Researcher: The target is 5-carboxymethyl-2-hydroxymuconate delta-isomerase from Pseudomonadota: MPHFITECTDNIRQQAQLPALFAQVSLLLAGSGLFPLGGIRSRAHWIDTWQMADGRHEYAFVHMTLKIGHGRTPDQLQPVMNDLFALIKTHFAPLMAERYLALSLAVEELPEVLNFKQNNVHALFRKD

The starting nanobody, numbered sequentially along its chain, is: ELQLVESGGGLVQAGGSLTVSCAASGRVSRLIVTAWSRQAPGKERELVAGISSEGTIFYADTVKGRFTISRDNAKNTLYLQMNSLKPEDTAMYYCAAIALPASNPSNVVLYWGQGTQVTVSG

This is the structural model for those sequences.
Amino acid sequence: MPHFITECTDNIRQQAQLPALFAQVSLLLAGSGLFPLGGIRSRAHWIDTWQMADGRHEYAFVHMTLKIGHGRTPDQLQPVMNDLFALIKTHFAPLMAERYLALSLAVEELPEVLNFKQNNVHALFRKD
Amino acid sequence: ELQLVESGGGLVQAGGSLTVSCAASGRVSRLIVTAWSRQAPGKERELVAGISSEGTIFYADTVKGRFTISRDNAKNTLYLQMNSLKPEDTAMYYCAAIALPASNPSNVVLYWGQGTQVTVSG
């Protein structure tokens, strides 16, 4: 049930190529063996009102949050999250070379209790 | 640099079977996942099936029960066996891999092949 959430300044809407990033994130997370494909959700929130640093340049940022369910160990997560951020850096490297851009990724674990889910998408991607 | 080369595409009648292959060459530091995607004319590329380096397999609903992904690690080859083919399976089939290249193992890179055409008539 991971949610990959991107909050992006809208001055990079065309250059960010977020659909391509989302496809790669889905493949990476599913390929980790820790997250079933049917639970992976990616989305973008475009920001039209924002301030960064001193405001004197055309700054941009992408703040990403991966919200995951409980029950995975740090030893399981750390390699996958390192790979995830490396993939993100590779995706944005051309844009980073052309402009001031800040990238950040936070991983948040959803609580074990008071966490309600119903999902009929998993059946589409069962192994057998 | 990892290179992926697809083969085995062709013309087949509806209800028929076809196997496409993807040969991988080149060195990587670590392979994470390999997959098949397809793109029909006028449509977005869609994931069809994937297999992780650890053996986790997943399929799109539209092919589940009809297609089988497999991998021969000794030959560095990924296969997609397609049975009960339908005209809507007509597409360019692309092999994909996410891996860390040997030349820069701090990167995680998505690699694509050039694709092989599968056409289902009838």

Modeller: Every structure and binding outcome here is a computational prediction, not a measurement.

Researcher: Does T56N push the binder's affinity up or down?

Modeller: Up, by a large predicted margin. In CDR2, T56 only grazes target G33. N56 rests against it and hydrogen-bonds to the backbone of target S32, which probably outweighs the lost contact between binder V33 and target G31. This mutant becomes the parent, the design that further swaps build on.

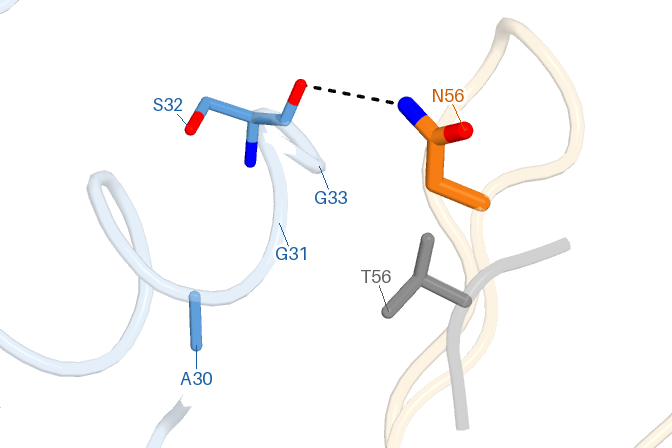
T56N beside target A30, G31, S32 and G33, with the old side chain gray, the new one orange and the target's residues blue. Only one of the repeated predictions is pictured each time, with dashes for its possible hydrogen bonds; the description keeps to bonds found in a majority of the models.

Researcher: Would L31I be a gain or a loss for binding?

Modeller: A predicted loss, so the parent stays. Neither side chain at this CDR1 position touches the target steadily, and the contacts don't explain the result.

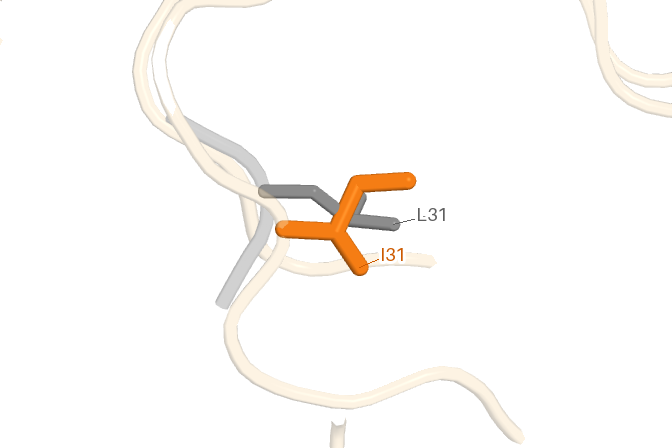
L31I, with no target residue near enough to draw.

Researcher: Would the L100Y mutant bind less well than the parent?

Modeller: No, it is expected to bind better. L100, in CDR3, has no steady partner, whereas Y100 lies against target D83 and A86 and hydrogen-bonds to D83, plausibly because its hydroxyl suits a carboxylate. Binder I98 also gains target Q24 and L87, while binder I32 loses target L28. Y100 is carried forward.

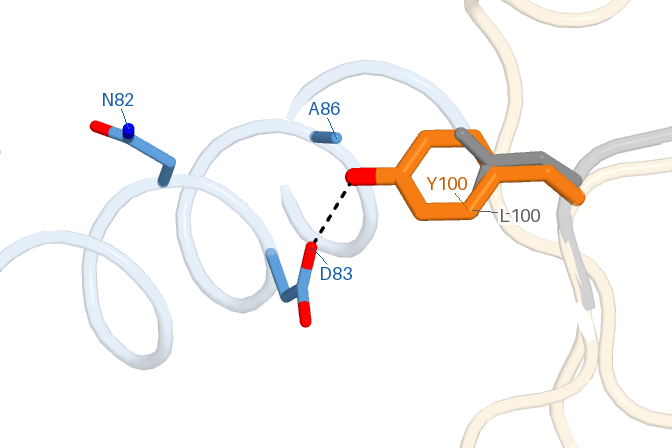
L100Y with target N82, D83 and A86.

Researcher: How would you describe the impact of T34M with Y100F?

Modeller: Strongly negative in the predictions, so neither is kept. F100 still meets target D83 and A86 but cannot make the hydrogen bond, and binder I98 loses target L87. Position 34, in CDR1, has no steady target contact before or after. This pair alone can't apportion the damage.

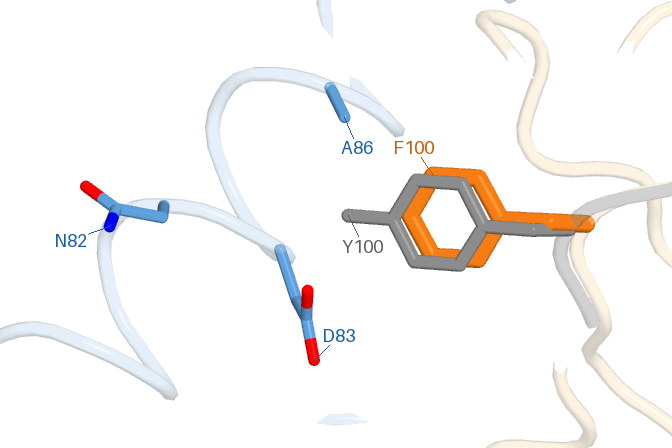
Y100F with target N82, D83 and A86.

Researcher: Does a mutant with F58L and Y100H bind less or more avidly than the parent?

Modeller: Far less avidly, as modelled. In the parent, F58 in CDR2 covers target L27, A30, G31 and L37, and Y100 bonds to target D83. Shrinking both side chains may weaken both patches, but the mutant can't be placed reliably on the target, so its contacts are unknown.

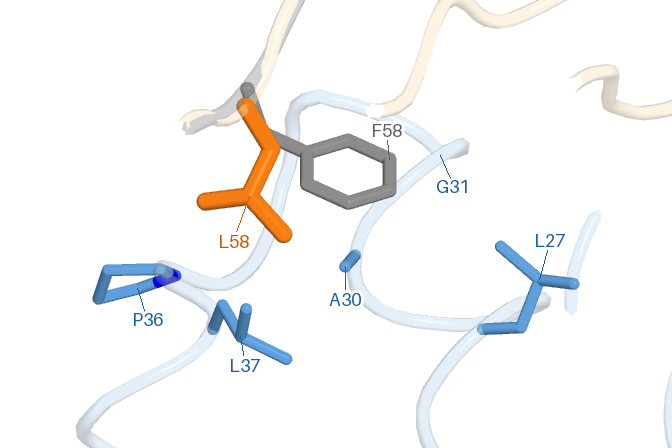
F58L laid onto the parent's pose, with target L27, A30, G31, P36 and L37.

Researcher: Would R30H with Y100T be preferred over the parent?

Modeller: No, the parent is predicted to bind better. Its R30, in CDR1, forms a salt bridge with target D83, the acid that binder Y100 also holds. Neither H30 nor T100 keeps a steady contact, probably for lack of reach. Binder I32, I98 and N107 also lose target D83, Q24 and T90, respectively.

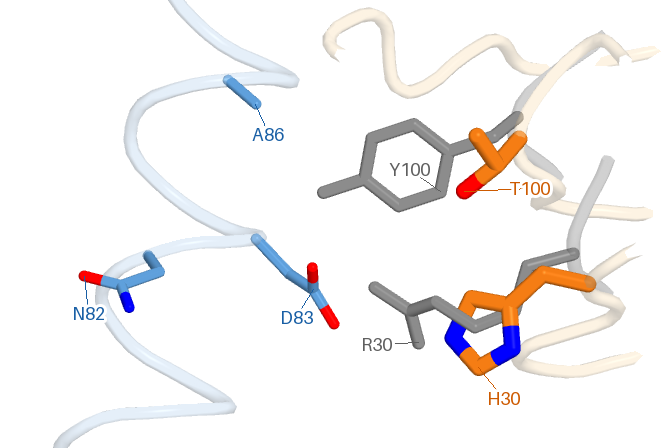
R30H and Y100T with target N82, D83 and A86.

Researcher: Does F58W move affinity up or down?

Modeller: Sharply down, by prediction, so F58 stays. Tryptophan retains target A30, G31 and L37 but not L27. Binder V33 regains target G31, yet binder N56 loses its hydrogen bond, and binder A35 and I98 lose target L27 and Q24, respectively. The larger ring may unsettle the surrounding fit.

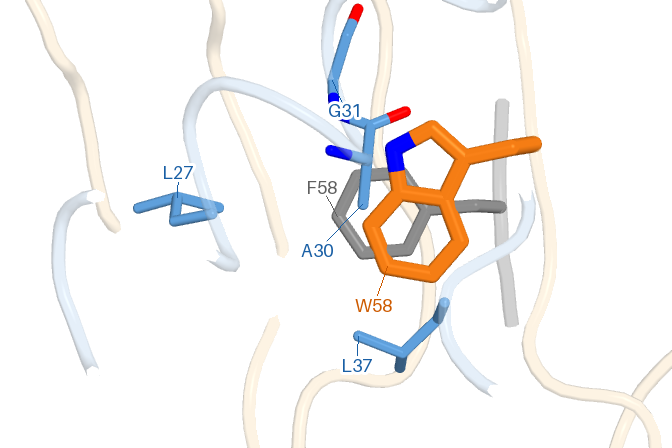
F58W with target L27, A30, G31 and L37.

Researcher: Is Y100F alone a gain or a loss?

Modeller: A computed loss. The ring still sits against target D83 and A86, but the hydrogen bond goes, as does binder I98's contact with target L87. That suggests the hydroxyl matters, and the parent keeps it. The drop is larger when T34M is included, so that swap probably has its own cost.

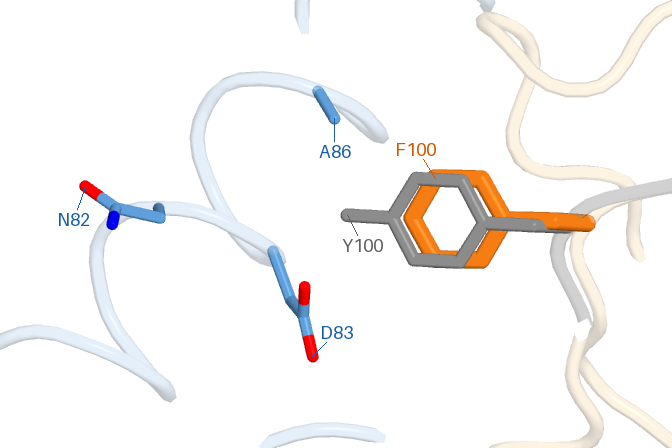
Y100F beside target N82, D83 and A86.

Researcher: Would the F58V mutant bind less well than the parent?

Modeller: Yes, much less well in the model. Valine only brushes target A30 and G31, apparently too short to span the patch phenylalanine covers. Binder S52 also loses target G31, and binder I98 loses target Q24 and L87.

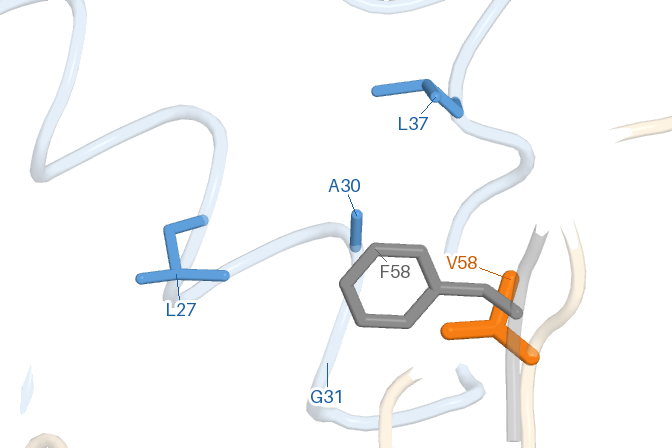
F58V with target L27, A30, G31 and L37.

Researcher: What impact does N107Y have on binding?

Modeller: A negative one, the predictions suggest, so N107 stays. Either residue at this CDR3 position touches target T90. The ring adds no new partner, and binder I98 loses target Q24 and L87, perhaps because the loop shifts.

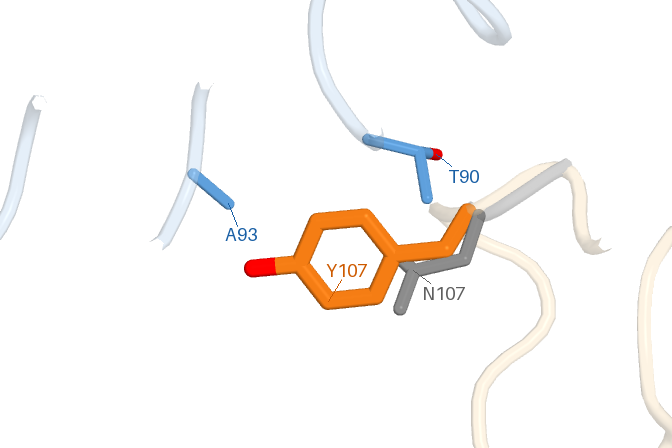
N107Y with target T90 and A93.

Researcher: With I98Y and Y100K together, is binding less or more avid?

Modeller: It is predicted to be far less avid, and the parent stands. Its I98, in CDR3, nestles among target Q24, L27, L28 and L87, while its Y100 bonds to target D83. Tyrosine at 98 might crowd those leucines, but the mutant has no dependable pose, and neither swap can be singled out.

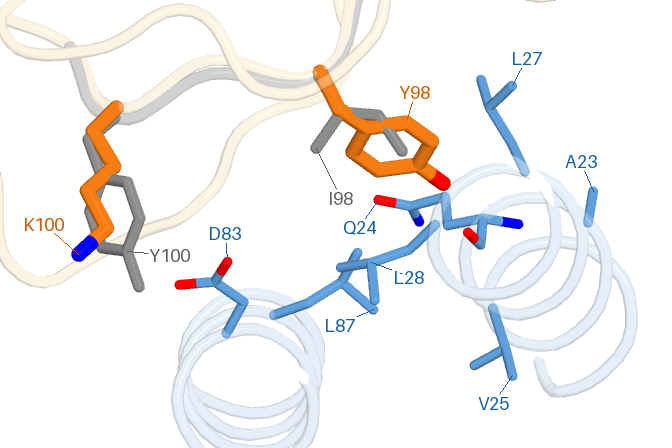
I98Y and Y100K laid onto the parent's pose, with target residues including Q24, L27, L28, D83 and L87.

Researcher: Would V108D be preferred for engaging the target?

Modeller: No, the parent is expected to bind far better. V108, in CDR3, presses against target A86 and L87, and its backbone hydrogen-bonds to target T90. No trustworthy placement emerges for the mutant, but putting a charge against that nonpolar surface is probably costly.

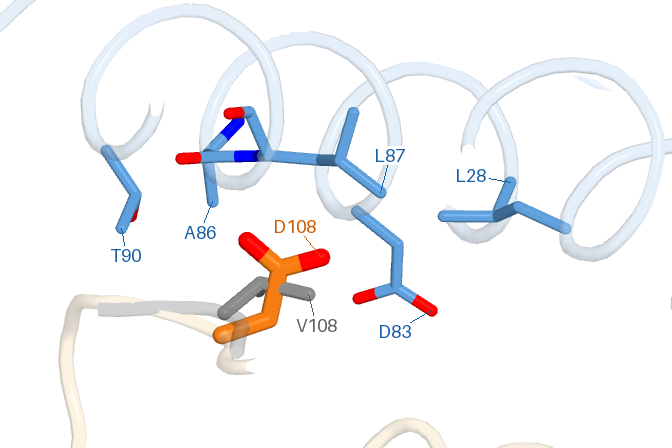
V108D laid onto the parent's pose, with target L28, D83, A86, L87 and T90.

Researcher: Do I98L and Y100R together push affinity up or down?

Modeller: Up, as computed, and both enter the parent. L98 keeps target L27, L28 and L87 but gives up Q24. R100 trades tyrosine's hydrogen bond and packing for a salt bridge with target D83. Binder A35 and S52 lose target L27 and G31, respectively. Charge pairing could explain the gain, but so could leucine's fit, since neither swap appears alone.

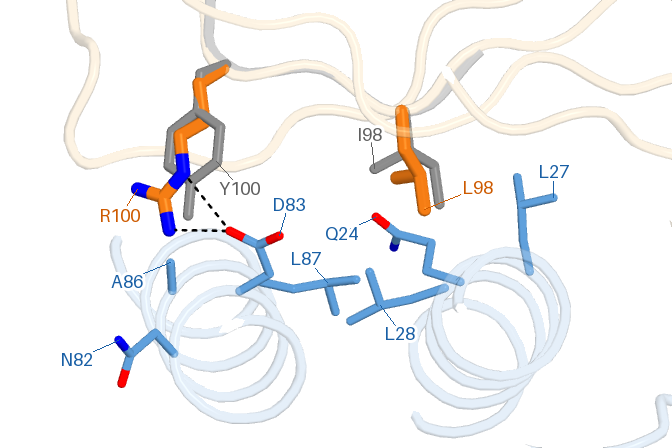
I98L and Y100R with target Q24, L27, L28, N82, D83, A86 and L87.

Researcher: Would L110H be a gain or a loss?

Modeller: Neither, with predicted binding about the same, so the parent keeps L110. Both residues at this CDR3 position lean on target Q24, which binder L98 also reaches in the mutant. A polar glutamine seems to accept either neighbor.

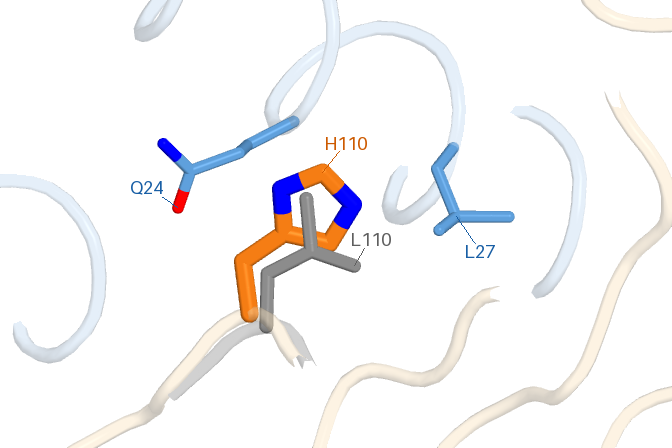
L110H with target Q24 and L27.

Researcher: Would the V108P mutant bind less well than the parent?

Modeller: Yes, less well, by prediction. Proline preserves the contacts with target A86 and L87, but the backbone hydrogen bond to target T90 disappears, plausibly because proline has no amide hydrogen. Binder F58 and L98 both lose target L27. Target G31 gains contact with binder S52 and a backbone hydrogen bond from binder N56, apparently without compensating.

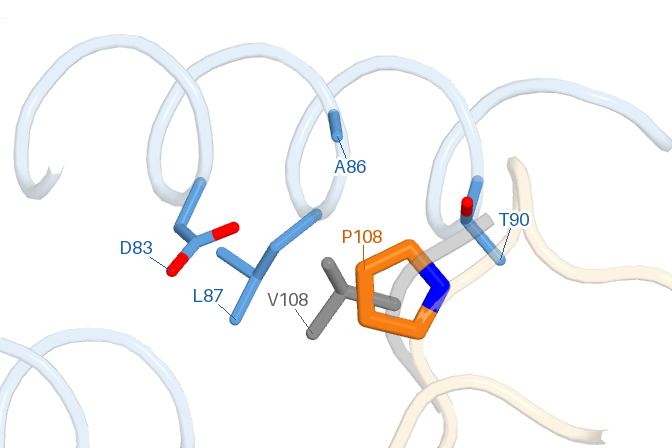
V108P with target D83, A86, L87 and T90.

Researcher: How would you describe the impact of L98F with N107Y?

Modeller: Strongly negative, as modelled, so neither is kept. F98 adds target Q24 to leucine's partners, and Y107 touches target K89 as well as T90. Binder R100 and S106 gain hydrogen bonds to target N82 and K89, respectively, and binder V33 meets target G31. However, binder L47 loses target L37 and binder F58 loses target L27. Those hydrophobic losses may matter, though the contacts don't readily explain so large a drop.

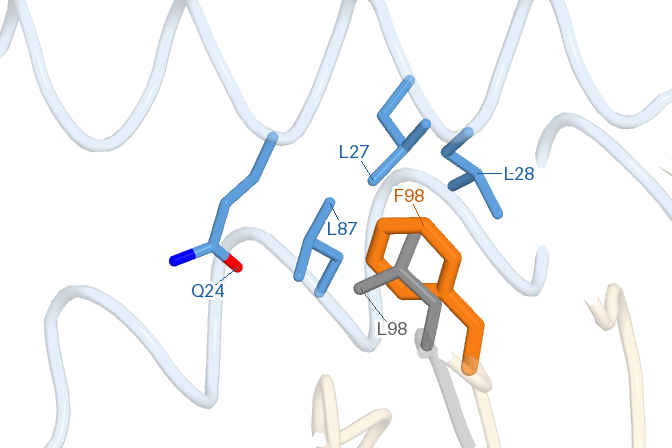
L98F with target Q24, L27, L28 and L87.

Researcher: Which design comes out best overall?

Modeller: The one carrying T56N, I98L and L100R relative to the start, which it far surpasses in predicted binding: ELQLVESGGGLVQAGGSLTVSCAASGRVSRLIVTAWSRQAPGKERELVAGISSEGNIFYADTVKGRFTISRDNAKNTLYLQMNSLKPEDTAMYYCAALARPASNPSNVVLYWGQGTQVTVSG

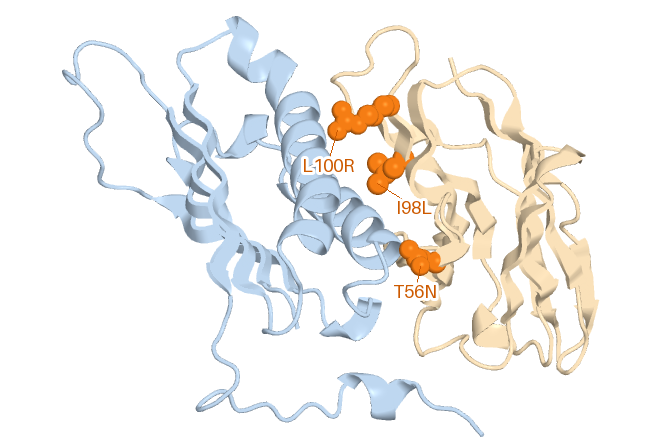
The whole final complex, with the target pale blue, the binder pale orange and the side chains changed by T56N, I98L and L100R as orange spheres.

Researcher: What does this target want from a binder?

Modeller: The predictions favor well-fitted hydrophobic side chains against its helices. Binder F58 and framework L47 cover target L27 and L37, binder L98 meets target L27, L28 and L87, and binder V108 covers target A86 and L87 while its backbone bonds to target T90.

Around these, they favor specific polar partners: asparagine at binder 56 for the backbone of target S32, and arginines at binder 30 and 100 for target D83, with tyrosine also serving at 100. Binder 110 tolerates leucine or histidine. The framework also reaches target F125 and K127, though no swap tests those contacts.

They disfavor replacing binder F58 with a smaller or larger residue, putting aspartate or proline at 108, placing tyrosine at 107, and giving up the bonds to target D83. Aromatics at binder 98 also fare poorly, though they appear only in paired swaps. Even binder 31 and probably 34, which lack steady target contacts, carry a predicted cost for the swaps tried.